# Reshaping a minibinder against a Paraburkholderia 8-oxo-dGTP diphosphatase

The surface this binder covers on 8-oxo-dGTP diphosphatase from Paraburkholderia spans several strands, the neighboring loops and part of a helix. It mixes hydrophobic side chains with polar groups and exposed backbone. Nothing here is measured: every structure and outcome is a prediction.

Target sequence: MKYVNVVLGLIIHGDCILVGKKVDGYHPAGLGGLWVLPGGRVEEGESLEQALVREIQEETALAIRIEQSLGEHLQYLTDTTVTLNYFRCRAVSNAARPGDDLERVSWLKKPEAYARLAPAVRETFPLELAKWFRD

Starting binder, a helical protein of 78 residues: ESVRELVERLMRAADRLERRLRRGSSRRSERSRRRARRLIAYARTIAGRYAILRFYGIGDSEAARRFLRRLIRRLEEA

Folding the sequences together gives this model.
């Protein structure tokens, strides 16, 4: 059994949050767009917070301040257990540029961001994040 | 065939079965229709799970590919 940590950012600037569209091009029917919260895999030797800052810089060119954990969600695959770790973050500026494995980024208000995110992404939201979107 | 390609095939298989259920309703029992709808929902959940985790850099595995191929076959035979 393999164990993997992923970190994901609810990145806020003003009244908008950042969502990104992945580059690999496939689009599962019935899942909406391939839009996600930015983030990625934690590497050996990194804390969760170090990984998130690195991934956000690589994917979006943004500097962020991590405000708090929003919780975690466990995903079980055939041979791997994945922990998705969610954090609320503030961006210093809104000058995001897509990089690494994102082909597009967008700043969207809460209702539009929620609708844009793929349904499978929303299904992984821990309670605190799901509540944040409902408010 | 990669996990990415298999996820795409899985979704197409689920969509095809769903279309068949709409067009052939008079000849299929209600129990069989419920079973097929459950399989479609399960397949879409599995497809989403692998699709999302792949975007976070989770690698492809032979175990995952075998599992996805079996699920596609179940949809095609349904």

Each variant is built on the best design so far and compared with it. Replacements are always in the binder.

## I58F

The binder's loop residue I58 rests against the target's V4 and V82. I58F is predicted to produce looser binding. No reliable bound structure emerges, so we can only infer that the ring is too bulky for this spot.

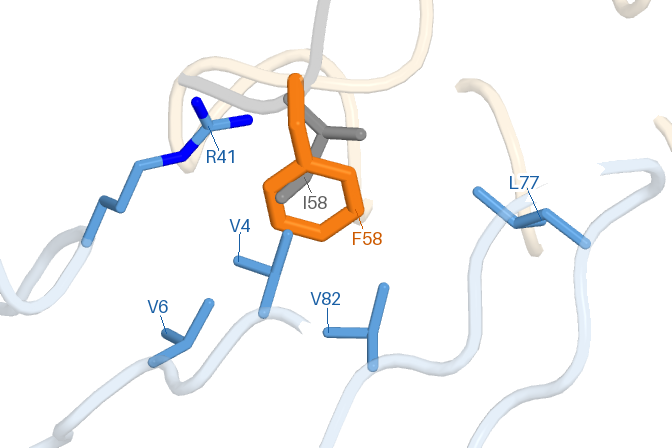
I58F near target V4, V6 and V82, with the old side chain gray, the new one orange and target residues blue. Here and below, any dashes link polar atoms that lie close in one sampled model; the text follows the consensus of the predictions, so the two can differ.

## R4W, E8N and R49H

In the first helix, R4 grazes target D24 and E8 leans on target Y26. In the second, R49 hydrogen-bonds to target Q75 and lies against L77. Incorporating these replacements is expected to reduce affinity. The binding geometry becomes uncertain, and no single change can be blamed.

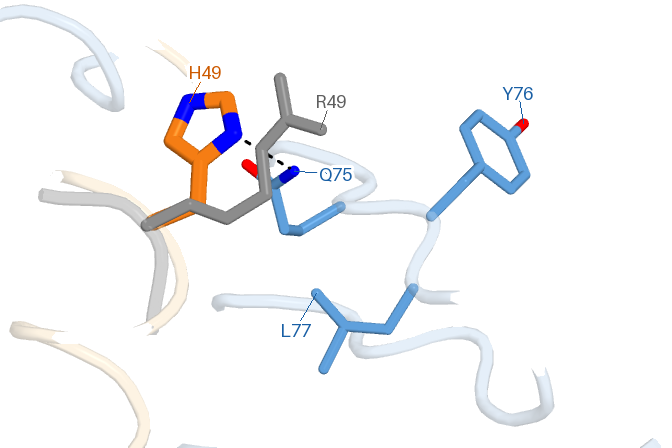
R49H beside target Q75, Y76 and L77.

## R4L

Here only R4, with its faint contact to target D24, changes. Predicted binding stays put. Leucine settles against target Y26 to no clear benefit, and R4 remains.

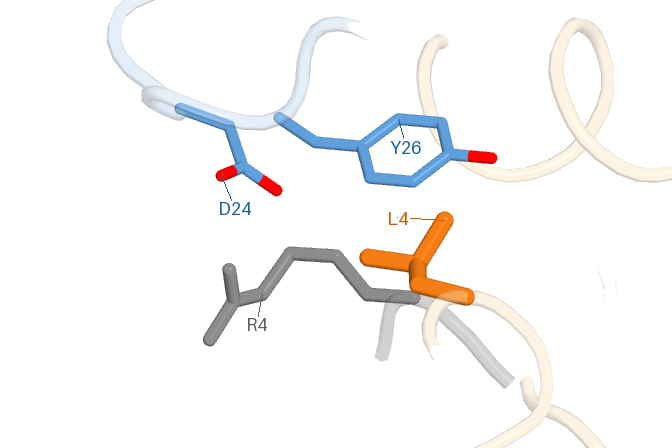
R4L with target D24 and Y26.

## E8M, R49Y and S61N

E8 touches target Y26, R49 meets Q75 and L77, and loop residue S61 hydrogen-bonds to target D79. The replacements yield a binder predicted to grip less firmly. Its placement is unclear, though disturbed hydrogen bonds are a possible cause.

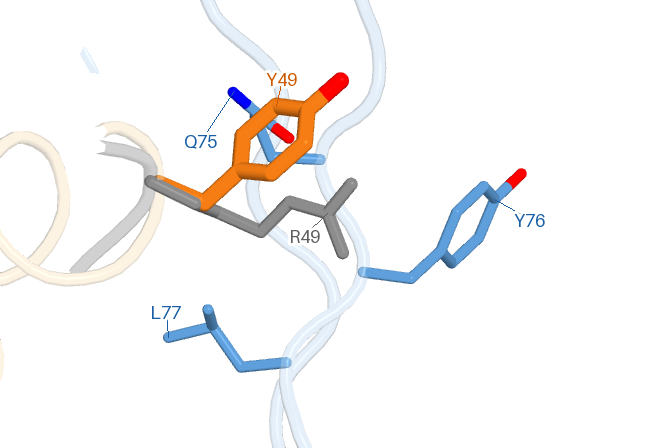
R49Y near target Q75, Y76 and L77, with the variant overlaid on the earlier design's pose.

## R49E, I52L and F55Q

Along the second helix, R49 contacts target Q75 and L77, I52 contacts A120 and V121, and F55 contacts K22, D24 and L34. Under these replacements, the modelled interface becomes neither stronger nor weaker, so none is kept.

E49 still bonds to Q75 but leaves L77, L52 retains only V121, and Q55 forms hydrogen bonds with K22 and the Y26 backbone. Gains may be offsetting losses.

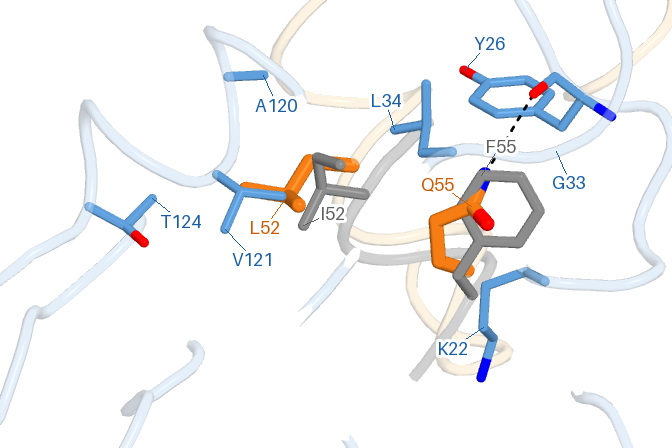
F55Q and I52L with target K22, Y26, L34 and V121.

## I52F

I52 sits on A120 and V121 in the target's helix. With I52F, the complex is predicted to form more readily. The ring keeps both partners and reaches target V36 and T124, apparently filling hydrophobic space that isoleucine leaves empty. F52 is carried forward.

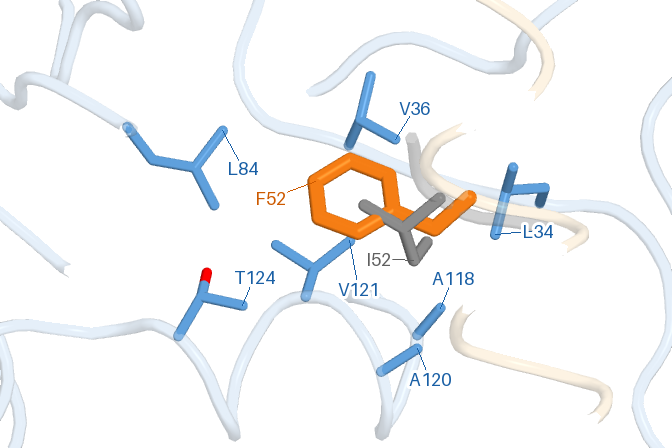
I52F among target V36, A120, V121 and T124.

## R49W and Y56L

R49 now touches target Q75 and forms a salt bridge with E123. Y56 lies on target V6 and G40, its backbone bonded to R41. The pair produces far looser predicted binding, with no dependable structure. Either losing the ring at 56 or adding bulk at 49 could be responsible.

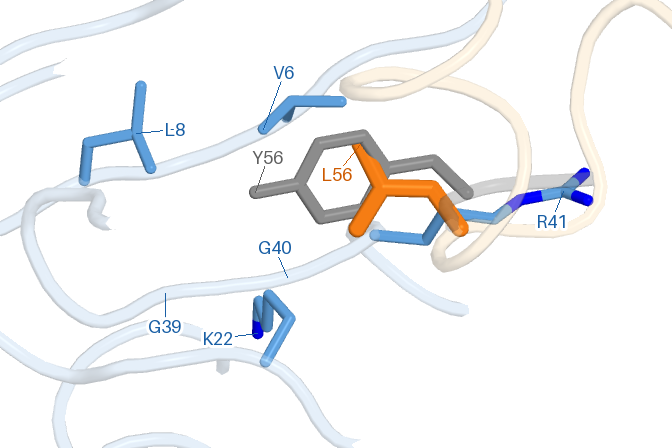
Y56L near target V6, L8, G40 and R41.

## V7I

V7, in the first helix, only brushes target Y26. Incorporating V7I is predicted to boost affinity. Isoleucine sits properly against the tyrosine, as does binder E8, suggesting that the extra carbon closes a small gap. I7 stays.

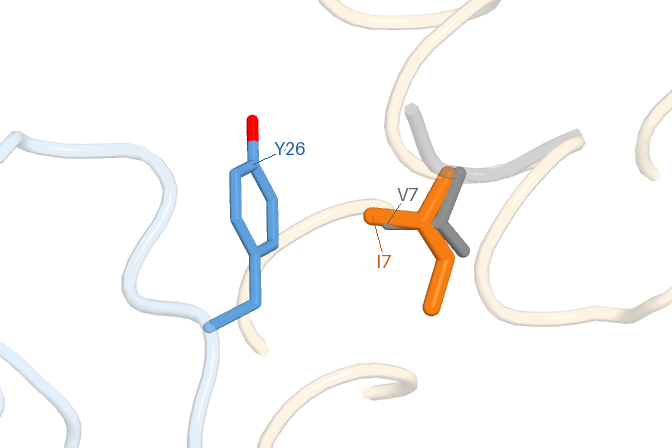
V7I beside target Y26.

## A47P

A47 lies within the second helix, just in reach of target P28. With A47P, predicted binding goes down sharply, and the model finds no convincing arrangement. Proline lacks the backbone NH that a helix relies on, so it probably distorts the helix carrying much of the interface.

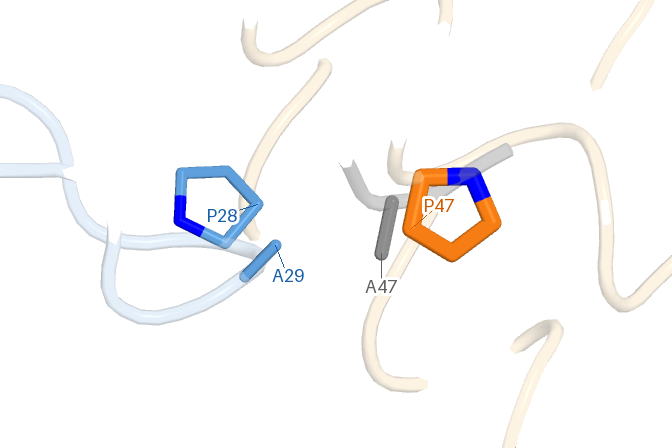
A47P near target P28 and A29.

## E8Q

E8 rests on target Y26. E8Q yields a binder expected to grip just as firmly. Glutamine makes the same contact, so the charge seems unimportant, and E8 remains.

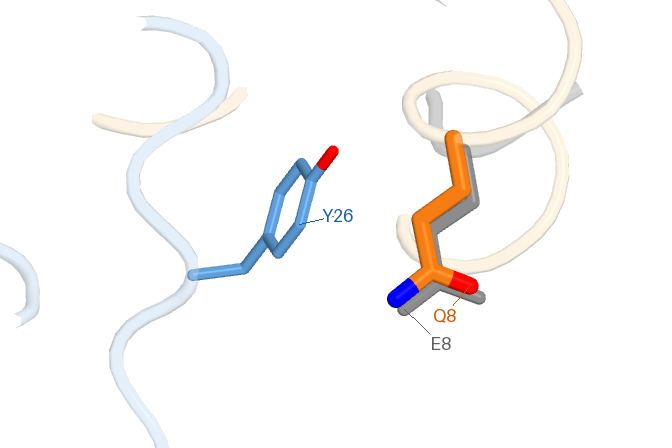
E8Q beside target Y26.

## R35A, Y56F and F67Y

R35 has no lasting target contact, Y56 covers target V6, G40 and R41, and F67 in the third helix touches target T78. Under these replacements, the predicted interface holds its strength, and none is adopted.

A35 stays out of contact, Y67 still meets T78, and F56 picks up target L8. The tyrosine hydroxyl at 56 looks dispensable, since the bond to R41 comes from the backbone.

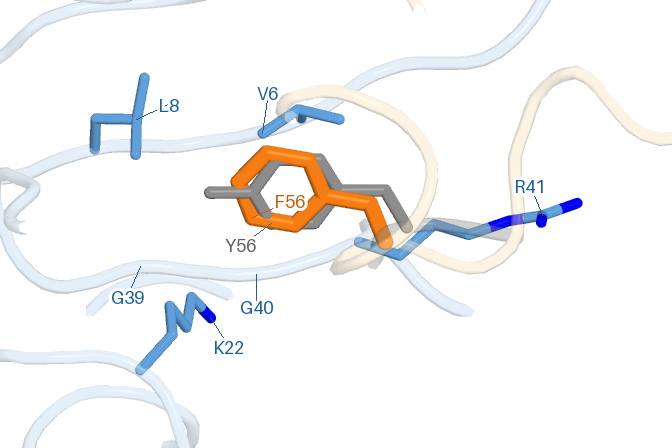
Y56F with target V6, L8, G40 and R41.

## R49K

R49 stretches across target Q75 and L77. With R49K, the complex is expected to form less readily. Lysine keeps only Q75, and binder F52 slips off A120. Positive charge alone is evidently insufficient. Arginine's reach may help, although E49 also gave up L77, in a combination with no net penalty.

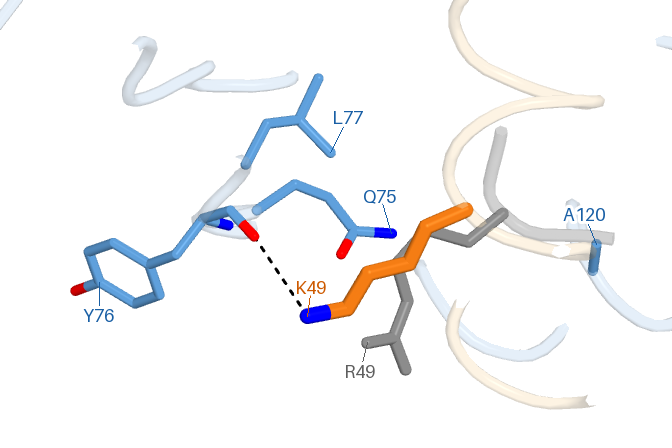
R49K near target Q75, L77 and A120.

## M11A, F55S and A64S

M11 contacts target P28, F55 covers K22, D24, G25 and L34, and A64 in the third helix skims T78. Together the replacements produce tighter predicted binding, and all are kept.

A11 still reaches P28, S55 bonds to K22 through its backbone, and S64 hydrogen-bonds to T78. Binder F52 gains target L84, and R49 bonds to the Y76 backbone. Smaller side chains may let the helices seat better, but the credit cannot be divided.

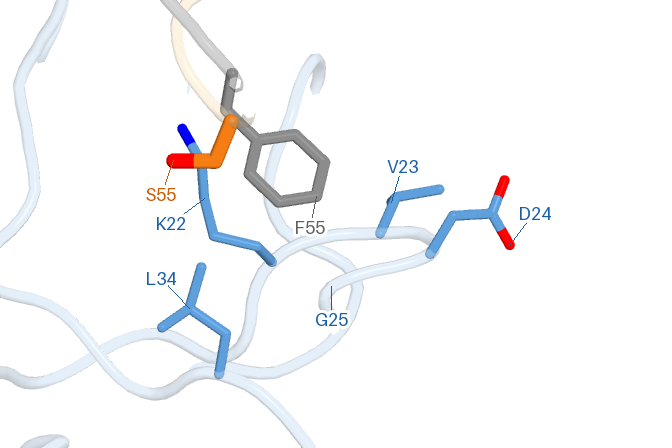
F55S with target K22, D24, G25 and L34.

## L53Y, I58P and S64Q

L53 lies against target Q75, L77 and V82, I58 against V4, R41 and V82, and S64 bonds to T78. Incorporating these replacements is predicted to reduce affinity greatly. With no trustworthy structure, crowding at 53 or 64 and a constrained loop at 58 all remain suspects.

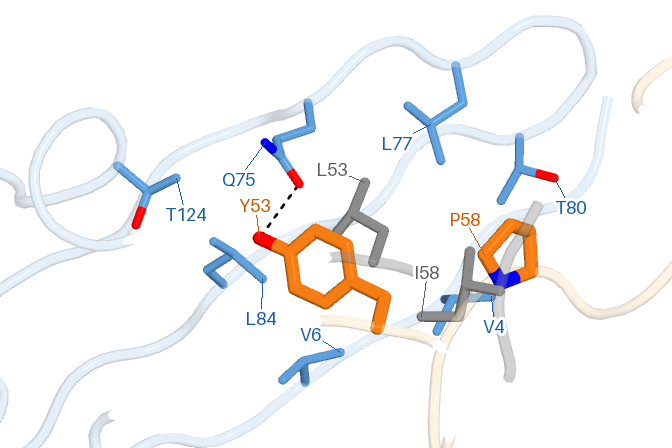
I58P and L53Y near target V4, Q75 and L77.

## L53A and Y56F

L53 contacts target Q75, L77 and V82, while Y56 covers V6, G40 and R41. With this pair, predicted binding goes up, and both are carried forward.

A53 touches only L77, and F56 adds L8. Binder Y50 now hydrogen-bonds to target T78 and A63 rests against it, although R49 loses its bond to Q75 and F67 leaves T78. Since Y56F was part of a neutral variant earlier, the room freed at 53 may matter, but neither replacement is tested alone.

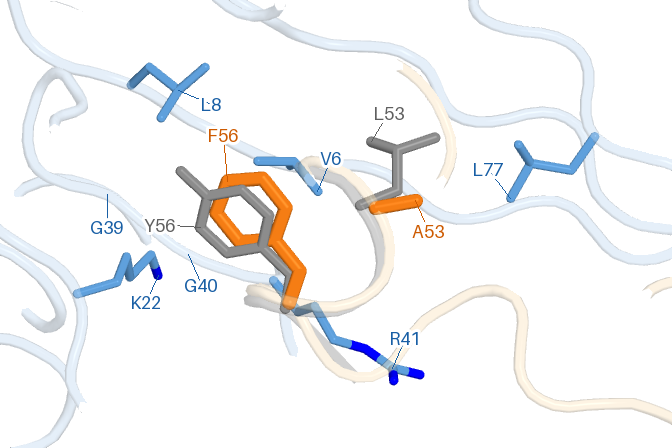
Y56F and L53A with target V6, L8, G40 and L77.

## A51E

A51, in the second helix, sits against target Y26. A51E yields a binder modelled to grip about as firmly. Glutamate bonds to the Y26 backbone and reaches L34, but binder I7 and A47 leave P28 and F52 leaves A120. The exchange seems to cancel out, and A51 remains.

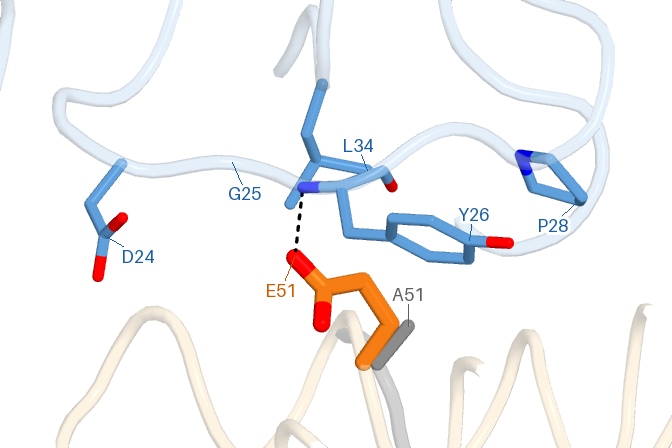
A51E with target Y26, P28 and L34.

## S64Y

S64 now only grazes target T78 and D79. Under S64Y, the interface is predicted to become weaker. Tyrosine spreads over target L77, T78 and D79 and hydrogen-bonds to D79 and T80. However, binder R49 loses its bond to the Y76 backbone and A63 leaves T78, so the ring may be displacing more useful contacts.

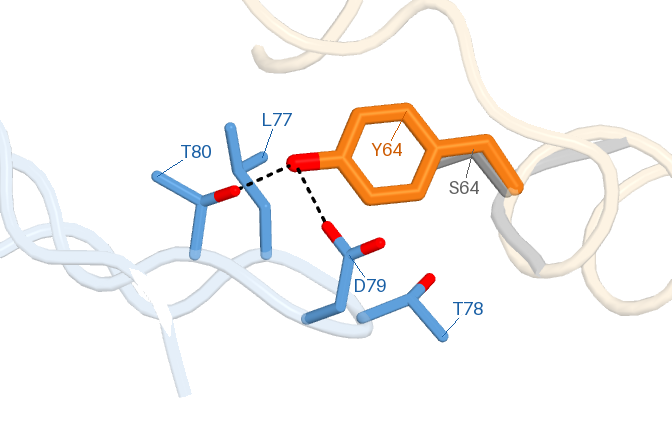
S64Y beside target L77, T78, D79 and T80.

## The resulting design

The best design overall carries V7I, M11A, I52F, L53A, F55S, Y56F and A64S. It is predicted to bind far better than the starting design, with a confidently modelled interface.

Final sequence: ESVRELIERLARAADRLERRLRRGSSRRSERSRRRARRLIAYARTIAGRYAFARSFGIGDSEASRRFLRRLIRRLEEA

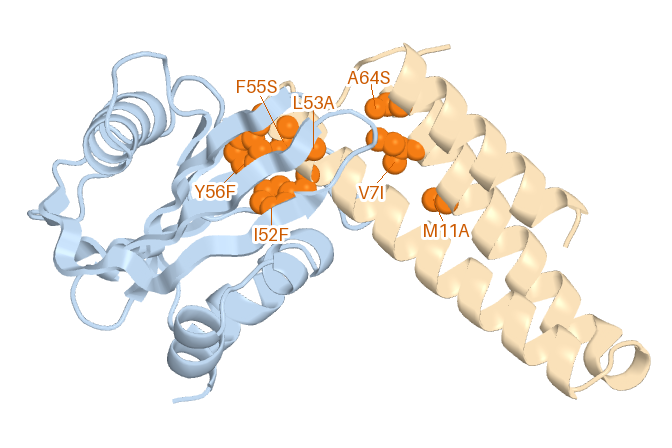
The final complex, with the target pale blue, the binder pale orange and side chains changed from the start as orange spheres.

## What this target wants

The predictions favor aromatic rings at the center of the interface: binder F52 among target V36, L84, A120, V121 and T124, and F56 over V6, L8, G40 and R41. Isoleucine suits position 7, against target Y26 and P28, and position 58, against V4 and V82. The gains at 52 and 7 are the best supported, because each comes from a single replacement.

Around this core, the modelled hydrogen bonds join binder R49 to the target's Y76 backbone, Y50 to T78, S61 to D79, and the backbones of S55 and G57 to K22 and R41. Small side chains at 11, 53, 55 and 64 are favored, though only as parts of combinations. Positions 4, 8 and 51 tolerate some change.

The predictions argue against proline at 47, lysine at 49, phenylalanine at 58 and tyrosine at 64. Rings at 49 appear only in poorer combinations. Added bulk seems to help where it fills a gap without pushing neighboring contacts apart.